Designing a minibinder against a DUF306 domain-containing protein from Jiangella

Target sequence: MPIISRALTAAGLSTVLLLASCVDGTGRDVEYGLSVVPDLGDLDGRTLAADRIVDPDRDIVPGSRITMSFTTDSVSVDAGCNTLRGRASIDDHELVLDQLASTLQACDDALEEQDRWLTSFLTSRPRFDRTDDDFHLSRDDTEIHLILEDD

Starting binder sequence: QKRRAEFIVMRDDKYYPRLEPIAGLNLTEEEEEEIQELFEEVREENDDDDDPAELFVNLADAVKKKVRELRQ

Predicted structure:
Amino acid sequence: MPIISRALTAAGLSTVLLLASCVDGTGRDVEYGLSVVPDLGDLDGRTLAADRIVDPDRDIVPGSRITMSFTTDSVSVDAGCNTLRGRASIDDHELVLDQLASTLQACDDALEEQDRWLTSFLTSRPRFDRTDDDFHLSRDDTEIHLILEDD
Amino acid sequence: QKRRAEFIVMRDDKYYPRLEPIAGLNLTEEEEEEIQELFEEVREENDDDDDPAELFVNLADAVKKKVRELRQ
């Protein structure tokens, strides 16, 4: 919504262009989508794969893979070494995990540190945003960028 | 070998972490007692009334390290 341009328009016109999903086509043809709160029900049965971590001191351990799989009310996270599972919900734009469980596999030190850091980050109630098939979890100066996996 | 143990972080109003039975690790009764004692020690050492998620992370980390030591 080019809010500035709409300062001059009648309110009635603004609604059509809000459907960046095209809507009806539109979007206005601004082809990048708006960031929205993900609906966990839309992610049911789907898997997000992390493609990068934005943090001064961290990156995805080379050769490892971080994924998050959701249902309407739960999550399973493969952290590279262990799996974290729990209930999941969205509260005020934040991902909230509860009743968490973790497996106890032993791995190399780098993978165990990723496992621990990821568990800490995900339980910090990070903000969860979606634009098309791109997802972001963020808190403070840290972000995890994830992409919806192909079917 | 697939090994599994689970914890439950208490919700904001009913936090009660516990260690579920550790299936598939073939731990002896003595080893399970060592892990349980470590779990209790870490819980008591973490004065974290305002951050139950940090308690979960610290408990999970401590137990994972202990299991790694026992399985070497």

Every structure here is modelled, and every verdict on binding is a computed prediction rather than a measurement.

Mutant 1. If I introduce Phe7→Tyr + Ala53→Val into the starting binder, does binding go down? Prediction: yes, it drops. Binder Phe7, in the first strand, lies against target Ser102 and Leu104, while Ala53, in the second helix, meets target Thr123. Both edits add bulk at contact points, but the mutant cannot be placed reliably and neither can be singled out. The starting binder remains the reference, the best design so far and the basis of the next mutant.

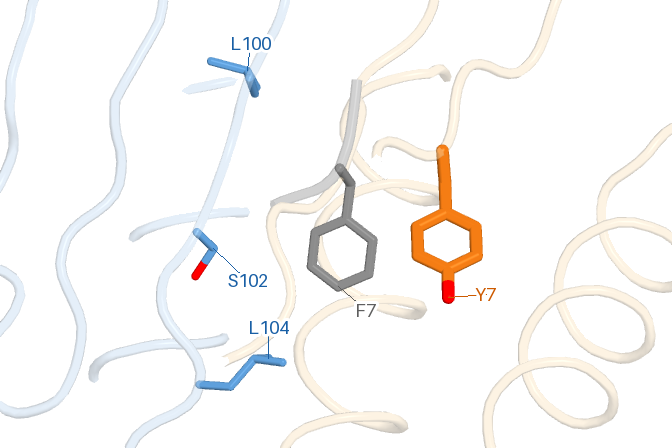
Phe7→Tyr laid onto the earlier pose near target Leu100, Ser102 and Leu104, with the old side chain gray, the new one orange and target residues blue. In every panel, a dashed line is a polar contact in that particular model; the discussion ignores those that don't recur across predictions.

Mutant 2. Does Arg4→Gln + Val63→Trp leave binding intact? Prediction: no, it impairs binding, and the reference stays. Binder Arg4, in a loop, sits near the like charge of target Arg85, and Val63, in the second helix, rests against target Leu104. No trustworthy pose emerges. Removing a repulsion ought to help, so crowding by tryptophan is the likelier, though untested, cause.

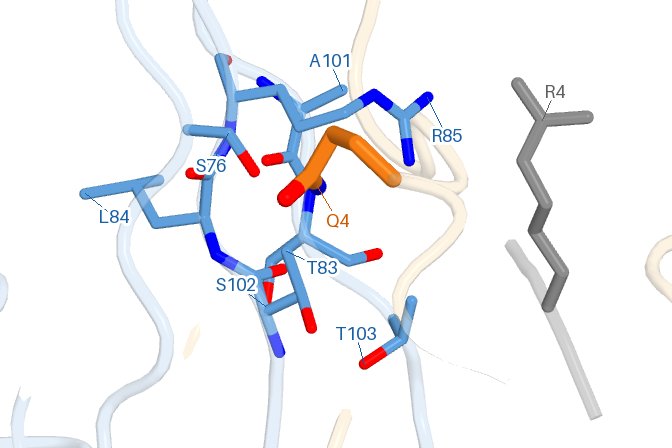
Arg4→Gln laid onto the earlier pose near target Thr83, Arg85 and Thr103.

Mutant 3. Should I prioritize Glu6→Ile + Arg68→His when choosing which binders to make? Prediction: no particular reason; binding is about the same, and the reference stays. At binder loop position 6, isoleucine keeps the contact with target Ala101 but gives up the salt bridge to Arg85. In the second helix, His68 still touches target Ala106 but loses the bridges to Asp109 and Glu112. These charge pairs seem dispensable, perhaps because water competes for them.

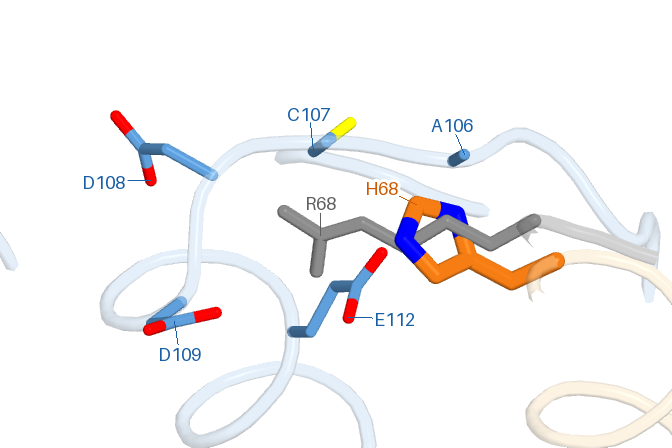
Arg68→His with target Ala106, Asp109 and Glu112.

Mutant 4. If I introduce Asp61→Asn + Val67→Ile, does binding fall? Prediction: yes, it falls, so the reference stands. Both sites are in the binder's second helix, where Asp61 forms a salt bridge with target Arg116 and Val67 only grazes target Leu104. The mutant's placement is uncertain. Neutral asparagine cannot supply the charge pair, a plausible cost, although the larger isoleucine could also contribute.

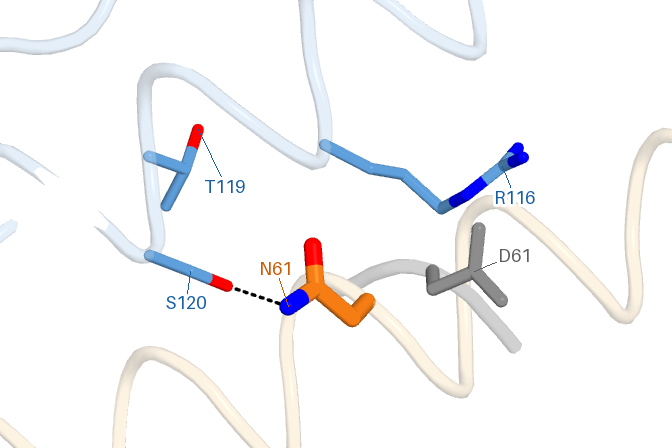
Asp61→Asn with target Arg116, Thr119 and Ser120.

Mutant 5. Does binding survive Phe56→Ala? Prediction: no, it weakens, and the edit is dropped. From the binder's second helix, the Phe56 ring nestles among target Leu84, Leu100, Ala101 and Thr119. With alanine there, the model finds no convincing complex. This single edit suggests that the largely nonpolar patch needs a big side chain to fill it.

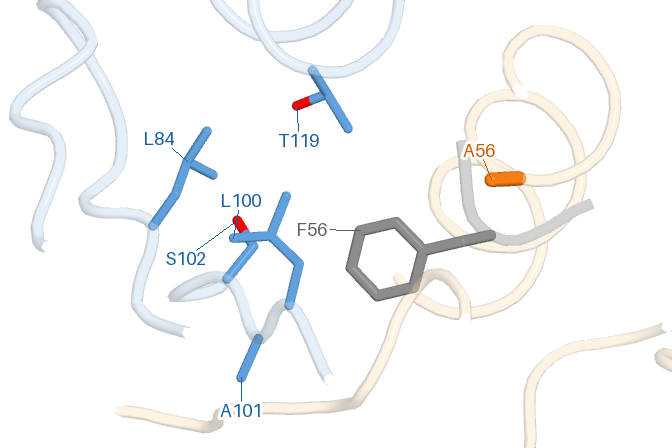
Phe56→Ala with target Leu84, Leu100, Ala101 and Thr119.

Mutant 6. Should I prioritize Val9→Ile + Arg11→Leu + Ile35→Val? Prediction: yes, binding rises, and this becomes the reference. In the binder's first strand, Val9 and Arg11 only brush the target around Gln99. Now the pose shifts: Ile9 lies against target Ser102 and Leu104, and Leu11 against Leu100. Backbone hydrogen bonds join binder residues 7, 9 and 11 to target Leu104, Ser102 and Leu100 respectively, as in a β-sheet, and binder Met10 reaches target Ala101. This pairing apparently outweighs losses that include the bridge from binder Glu6 to target Arg85 and the hydrogen bond from binder Lys64 to target Ser102. Position 35, in the first helix, makes no lasting contact either way, but no edit is tested alone.

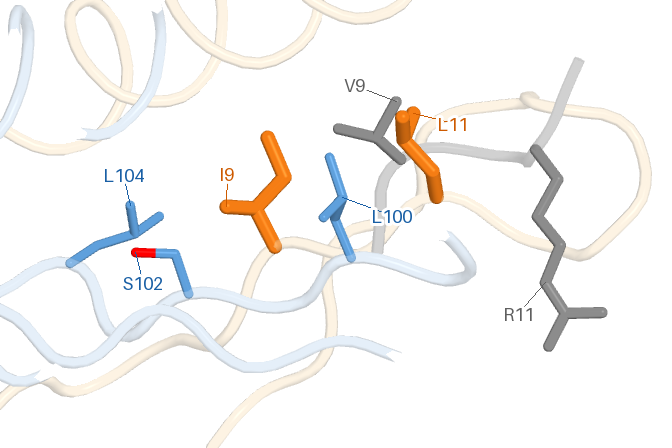
Val9→Ile + Arg11→Leu with target Leu100, Ser102 and Leu104, the old binder laid onto the new pose.

Mutant 7. If I introduce Phe7→Tyr by itself, does binding go down? Prediction: no, it holds steady, and the reference keeps Phe7. Either residue makes the backbone hydrogen bond to target Leu104, which needs no particular side chain. Tyrosine also leans against that leucine, to no evident benefit.

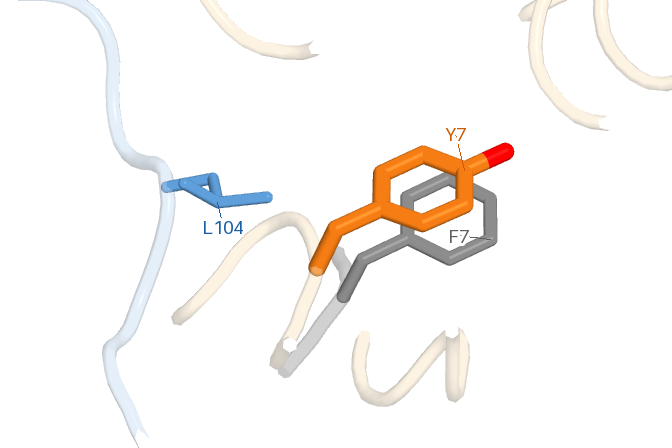
Phe7→Tyr with target Leu104.

Mutant 8. Does Leu11→Lys + Val57→Leu leave binding intact? Prediction: no, it impairs binding severely, and neither edit is kept. Binder Leu11 covers target Leu100 and bonds to its backbone, while Val57, in the second helix, touches target Arg116 and Thr119. The mutant has no dependable pose. Putting a charge against Leu100 may unsettle the strand pairing, though this mutant cannot separate the two edits.

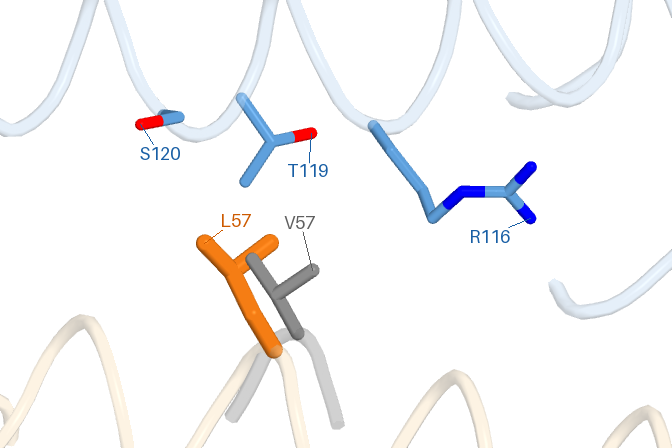
Val57→Leu with target Arg116, Thr119 and Ser120.

Mutant 9. Does Ala53→Val deserve priority? Prediction: yes, binding rises sharply, giving a new reference. In the current pose, binder Ala53 scarcely reaches target Thr123. Valine's extra methyl groups make firm contact, probably closing a gap between the helices, although binder Asp61 no longer rests against target Arg116. Both edits of mutant 1 are thus harmless or helpful singly here, so their earlier result may reflect the older pose or their combination.

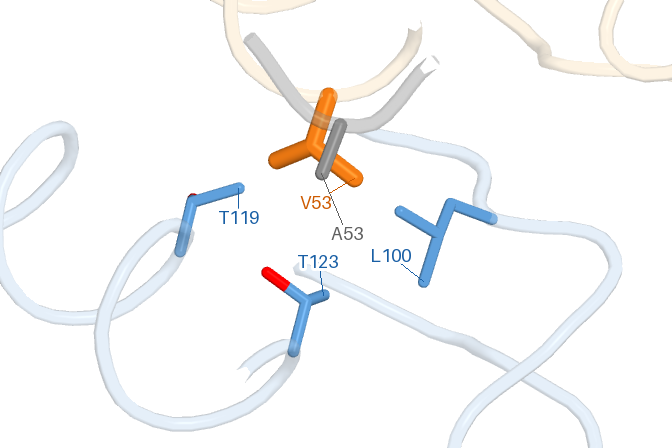
Ala53→Val with target Leu100, Thr119 and Thr123.

Mutant 10. If I introduce Tyr15→Gly + Val57→Leu, does binding drop? Prediction: no, it goes up, and both edits join the reference. Binder Tyr15, in the second strand, only skims target Asp98, and glycine makes no steady contact. Leu57 keeps valine's contacts with target Arg116 and Thr119 and adds a hydrogen bond to Arg116 involving the backbone. That may explain the gain, though Gly15 could share in it. It also points to Lys11 as the likelier problem in mutant 8.

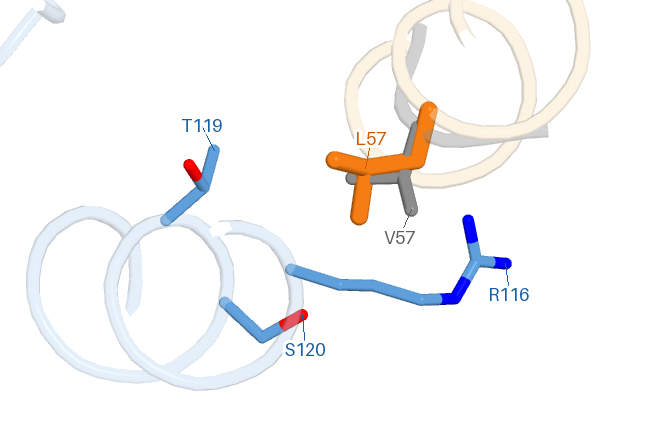
Val57→Leu with target Arg116, Thr119 and Ser120.

Mutant 11. Is binding preserved with Glu33→Ala? Prediction: yes, essentially untouched, and the reference stays. Position 33, in the binder's first helix, has no lasting contact with the target as either residue, so the interface presumably has little use for its charge.

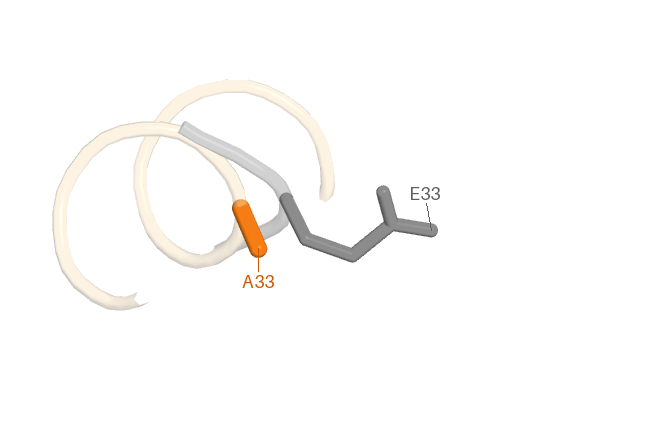
Glu33→Ala, with no target residue close enough to draw.

Mutant 12. Should I prioritize Lys2→Phe + Val53→Ser + Arg68→Gln? Prediction: no, binding falls, and the reference stands. Binder loop residue 2 loses touch with target Cys81 and Gln105. Gln68 trades a salt bridge with target Glu112 for contact with Ala106, and binder Leu57 newly meets target Ser120. Ser53 still touches target Thr123, but is smaller and more polar than valine. Mutant 9 makes it a reasonable suspect, though three edits share the result.

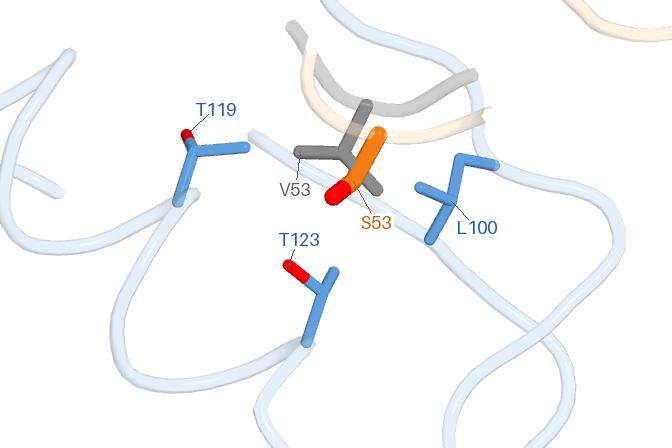
Val53→Ser with target Leu100, Thr119 and Thr123.

Mutant 13. If I introduce Leu19→Phe, does binding go down? Prediction: yes, it drops, and Leu19 is retained. This residue of the binder's second strand has a glancing contact with target Leu104, which phenylalanine loses. Meanwhile binder Arg4, Ala5 and Phe7 gain contacts with target Gln105, Thr103 and Leu104 respectively. The contacts do not explain the decline.

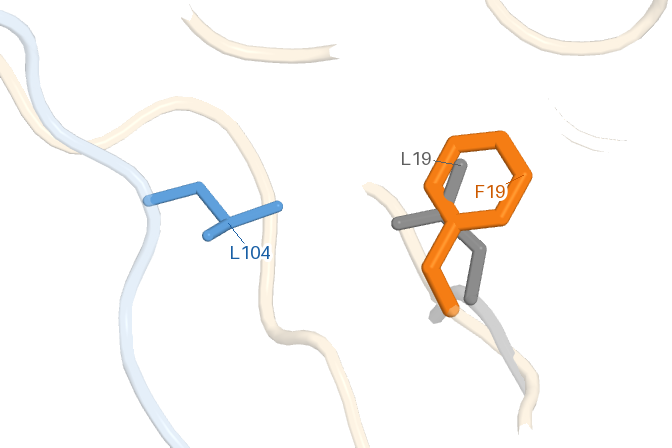
Leu19→Phe with target Leu104.

Mutant 14. Does Lys2→Arg leave binding intact? Prediction: yes, it is about the same, so the reference stays. Arginine keeps the charge but loses lysine's contacts with target Cys81 and Gln105, while binder Arg68 picks up target Ala106. The contacts from position 2 therefore look expendable, and their loss is unlikely to explain mutant 12.

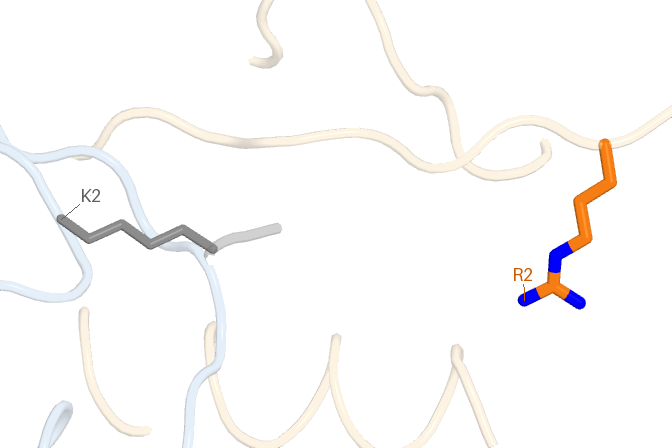
Lys2→Arg, the old binder laid onto the new pose, with no target residue close enough to draw.

Mutant 15. Should Lys2→His + Phe56→Met + Leu57→Gly be a priority? Prediction: no, binding falls steeply, and all three are discarded. Binder Phe56 spans target Leu100, Ala101, Ser102 and Thr119, whereas methionine touches only Ala101. Gly57 loses leucine's hold on target Arg116 and Thr119, and glycine also tends to destabilize helices. His2 leaves the target, and binder Asp13 parts from target Gln99. Given mutants 5 and 14, the two helix edits probably do most of the harm.

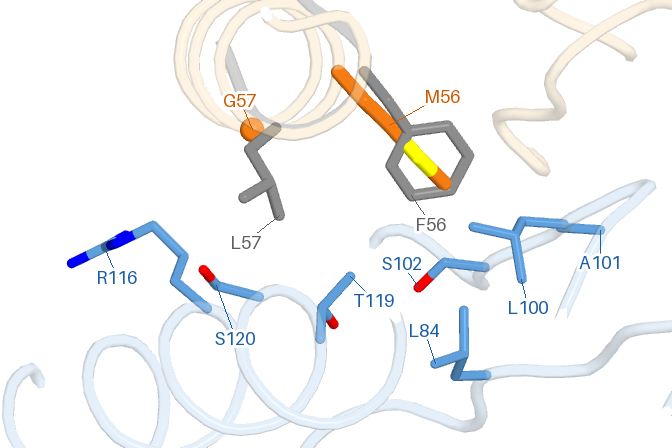
Phe56→Met + Leu57→Gly with target Leu100, Ala101, Ser102, Arg116 and Thr119.

Mutant 16. If I introduce Ile8→Met, does binding weaken? Prediction: no, it holds steady, and the reference keeps Ile8. In the binder's first strand, isoleucine lies against target Thr103, and methionine reaches Ser102 as well. Either nonpolar side chain seems adequate.

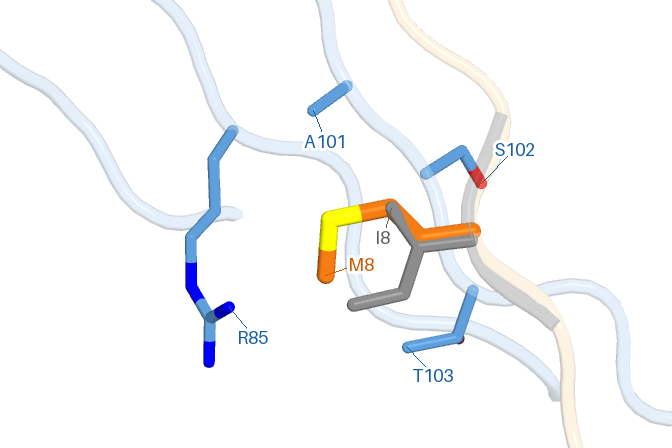
Ile8→Met with target Ser102 and Thr103.

Mutant 17. Does Met10→Arg + Lys64→Ile leave binding intact? Prediction: yes, and it improves it, making this the reference. Binder strand residue 10 touches target Ala101 before and after. In the second helix, Ile64 keeps lysine's contacts with target Leu104 and Gln105 and adds Ala106, while binder Asp13 loses target Gln99. A nonpolar side chain plausibly suits the leucine and alanine better than a charged one, but Arg10 may also contribute.

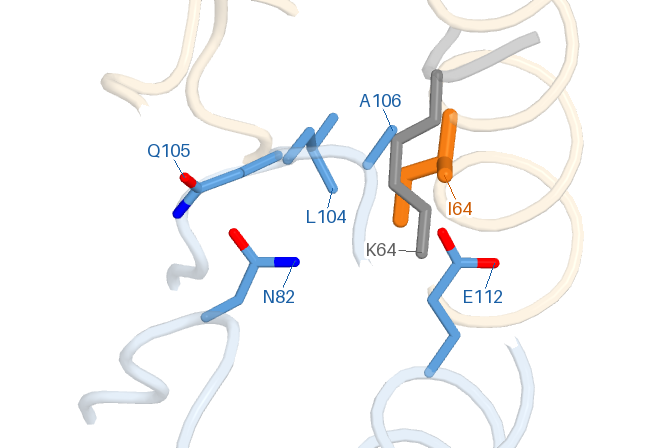
Lys64→Ile with target Leu104, Gln105 and Ala106.

Mutant 17 is the best design overall, with a confidently modelled interface and far better predicted binding than the start. It carries Val9→Ile + Met10→Arg + Arg11→Leu + Tyr15→Gly + Ile35→Val + Ala53→Val + Val57→Leu + Lys64→Ile.

Final binder sequence: QKRRAEFIIRLDDKGYPRLEPIAGLNLTEEEEEEVQELFEEVREENDDDDDPVELFLNLADAVIKKVRELRQ

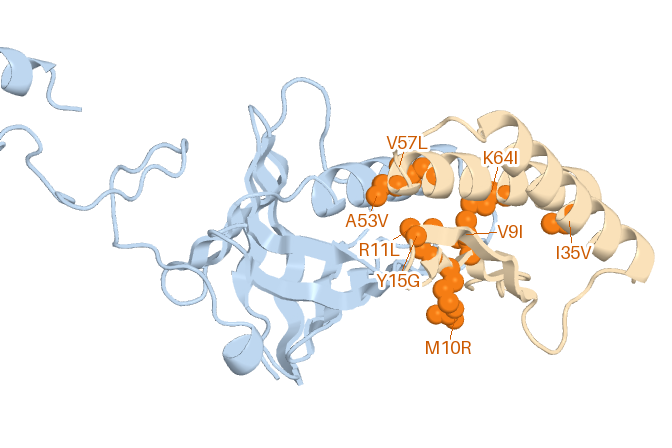
The whole final complex, with the target pale blue, the binder pale orange and side chains that differ from the start as orange spheres.

What does this target want from a binder? The predictions favor a strand that pairs, through the backbone of binder positions 7, 9 and 11, with the target stretch from Leu100 to Leu104, with nonpolar Ile9 and Leu11 covering its leucines. Beside it they favor a helix offering a large aromatic ring at 56 for target Leu84, Leu100 and Thr119, valine at 53 for target Thr123, and leucine at 57 for target Arg116 and Thr119. Binder Val63 and Ile64 complete the nonpolar cover of target Leu104.

In the final model, binder Glu54, Asn58 and Asp61 also give target Arg116 polar partners, and binder Arg68 pairs with target Glu112, though that bridge seemed dispensable in the starting pose. Binder positions 2, 7, 8 and 33 tolerate the single edits tried in the later pose. The predictions argue against alanine at 56, a return to alanine at 53, and phenylalanine at 19. From combined edits only, they also caution against lysine at 11, serine at 53, methionine at 56, glycine at 57, asparagine at 61 and tryptophan at 63.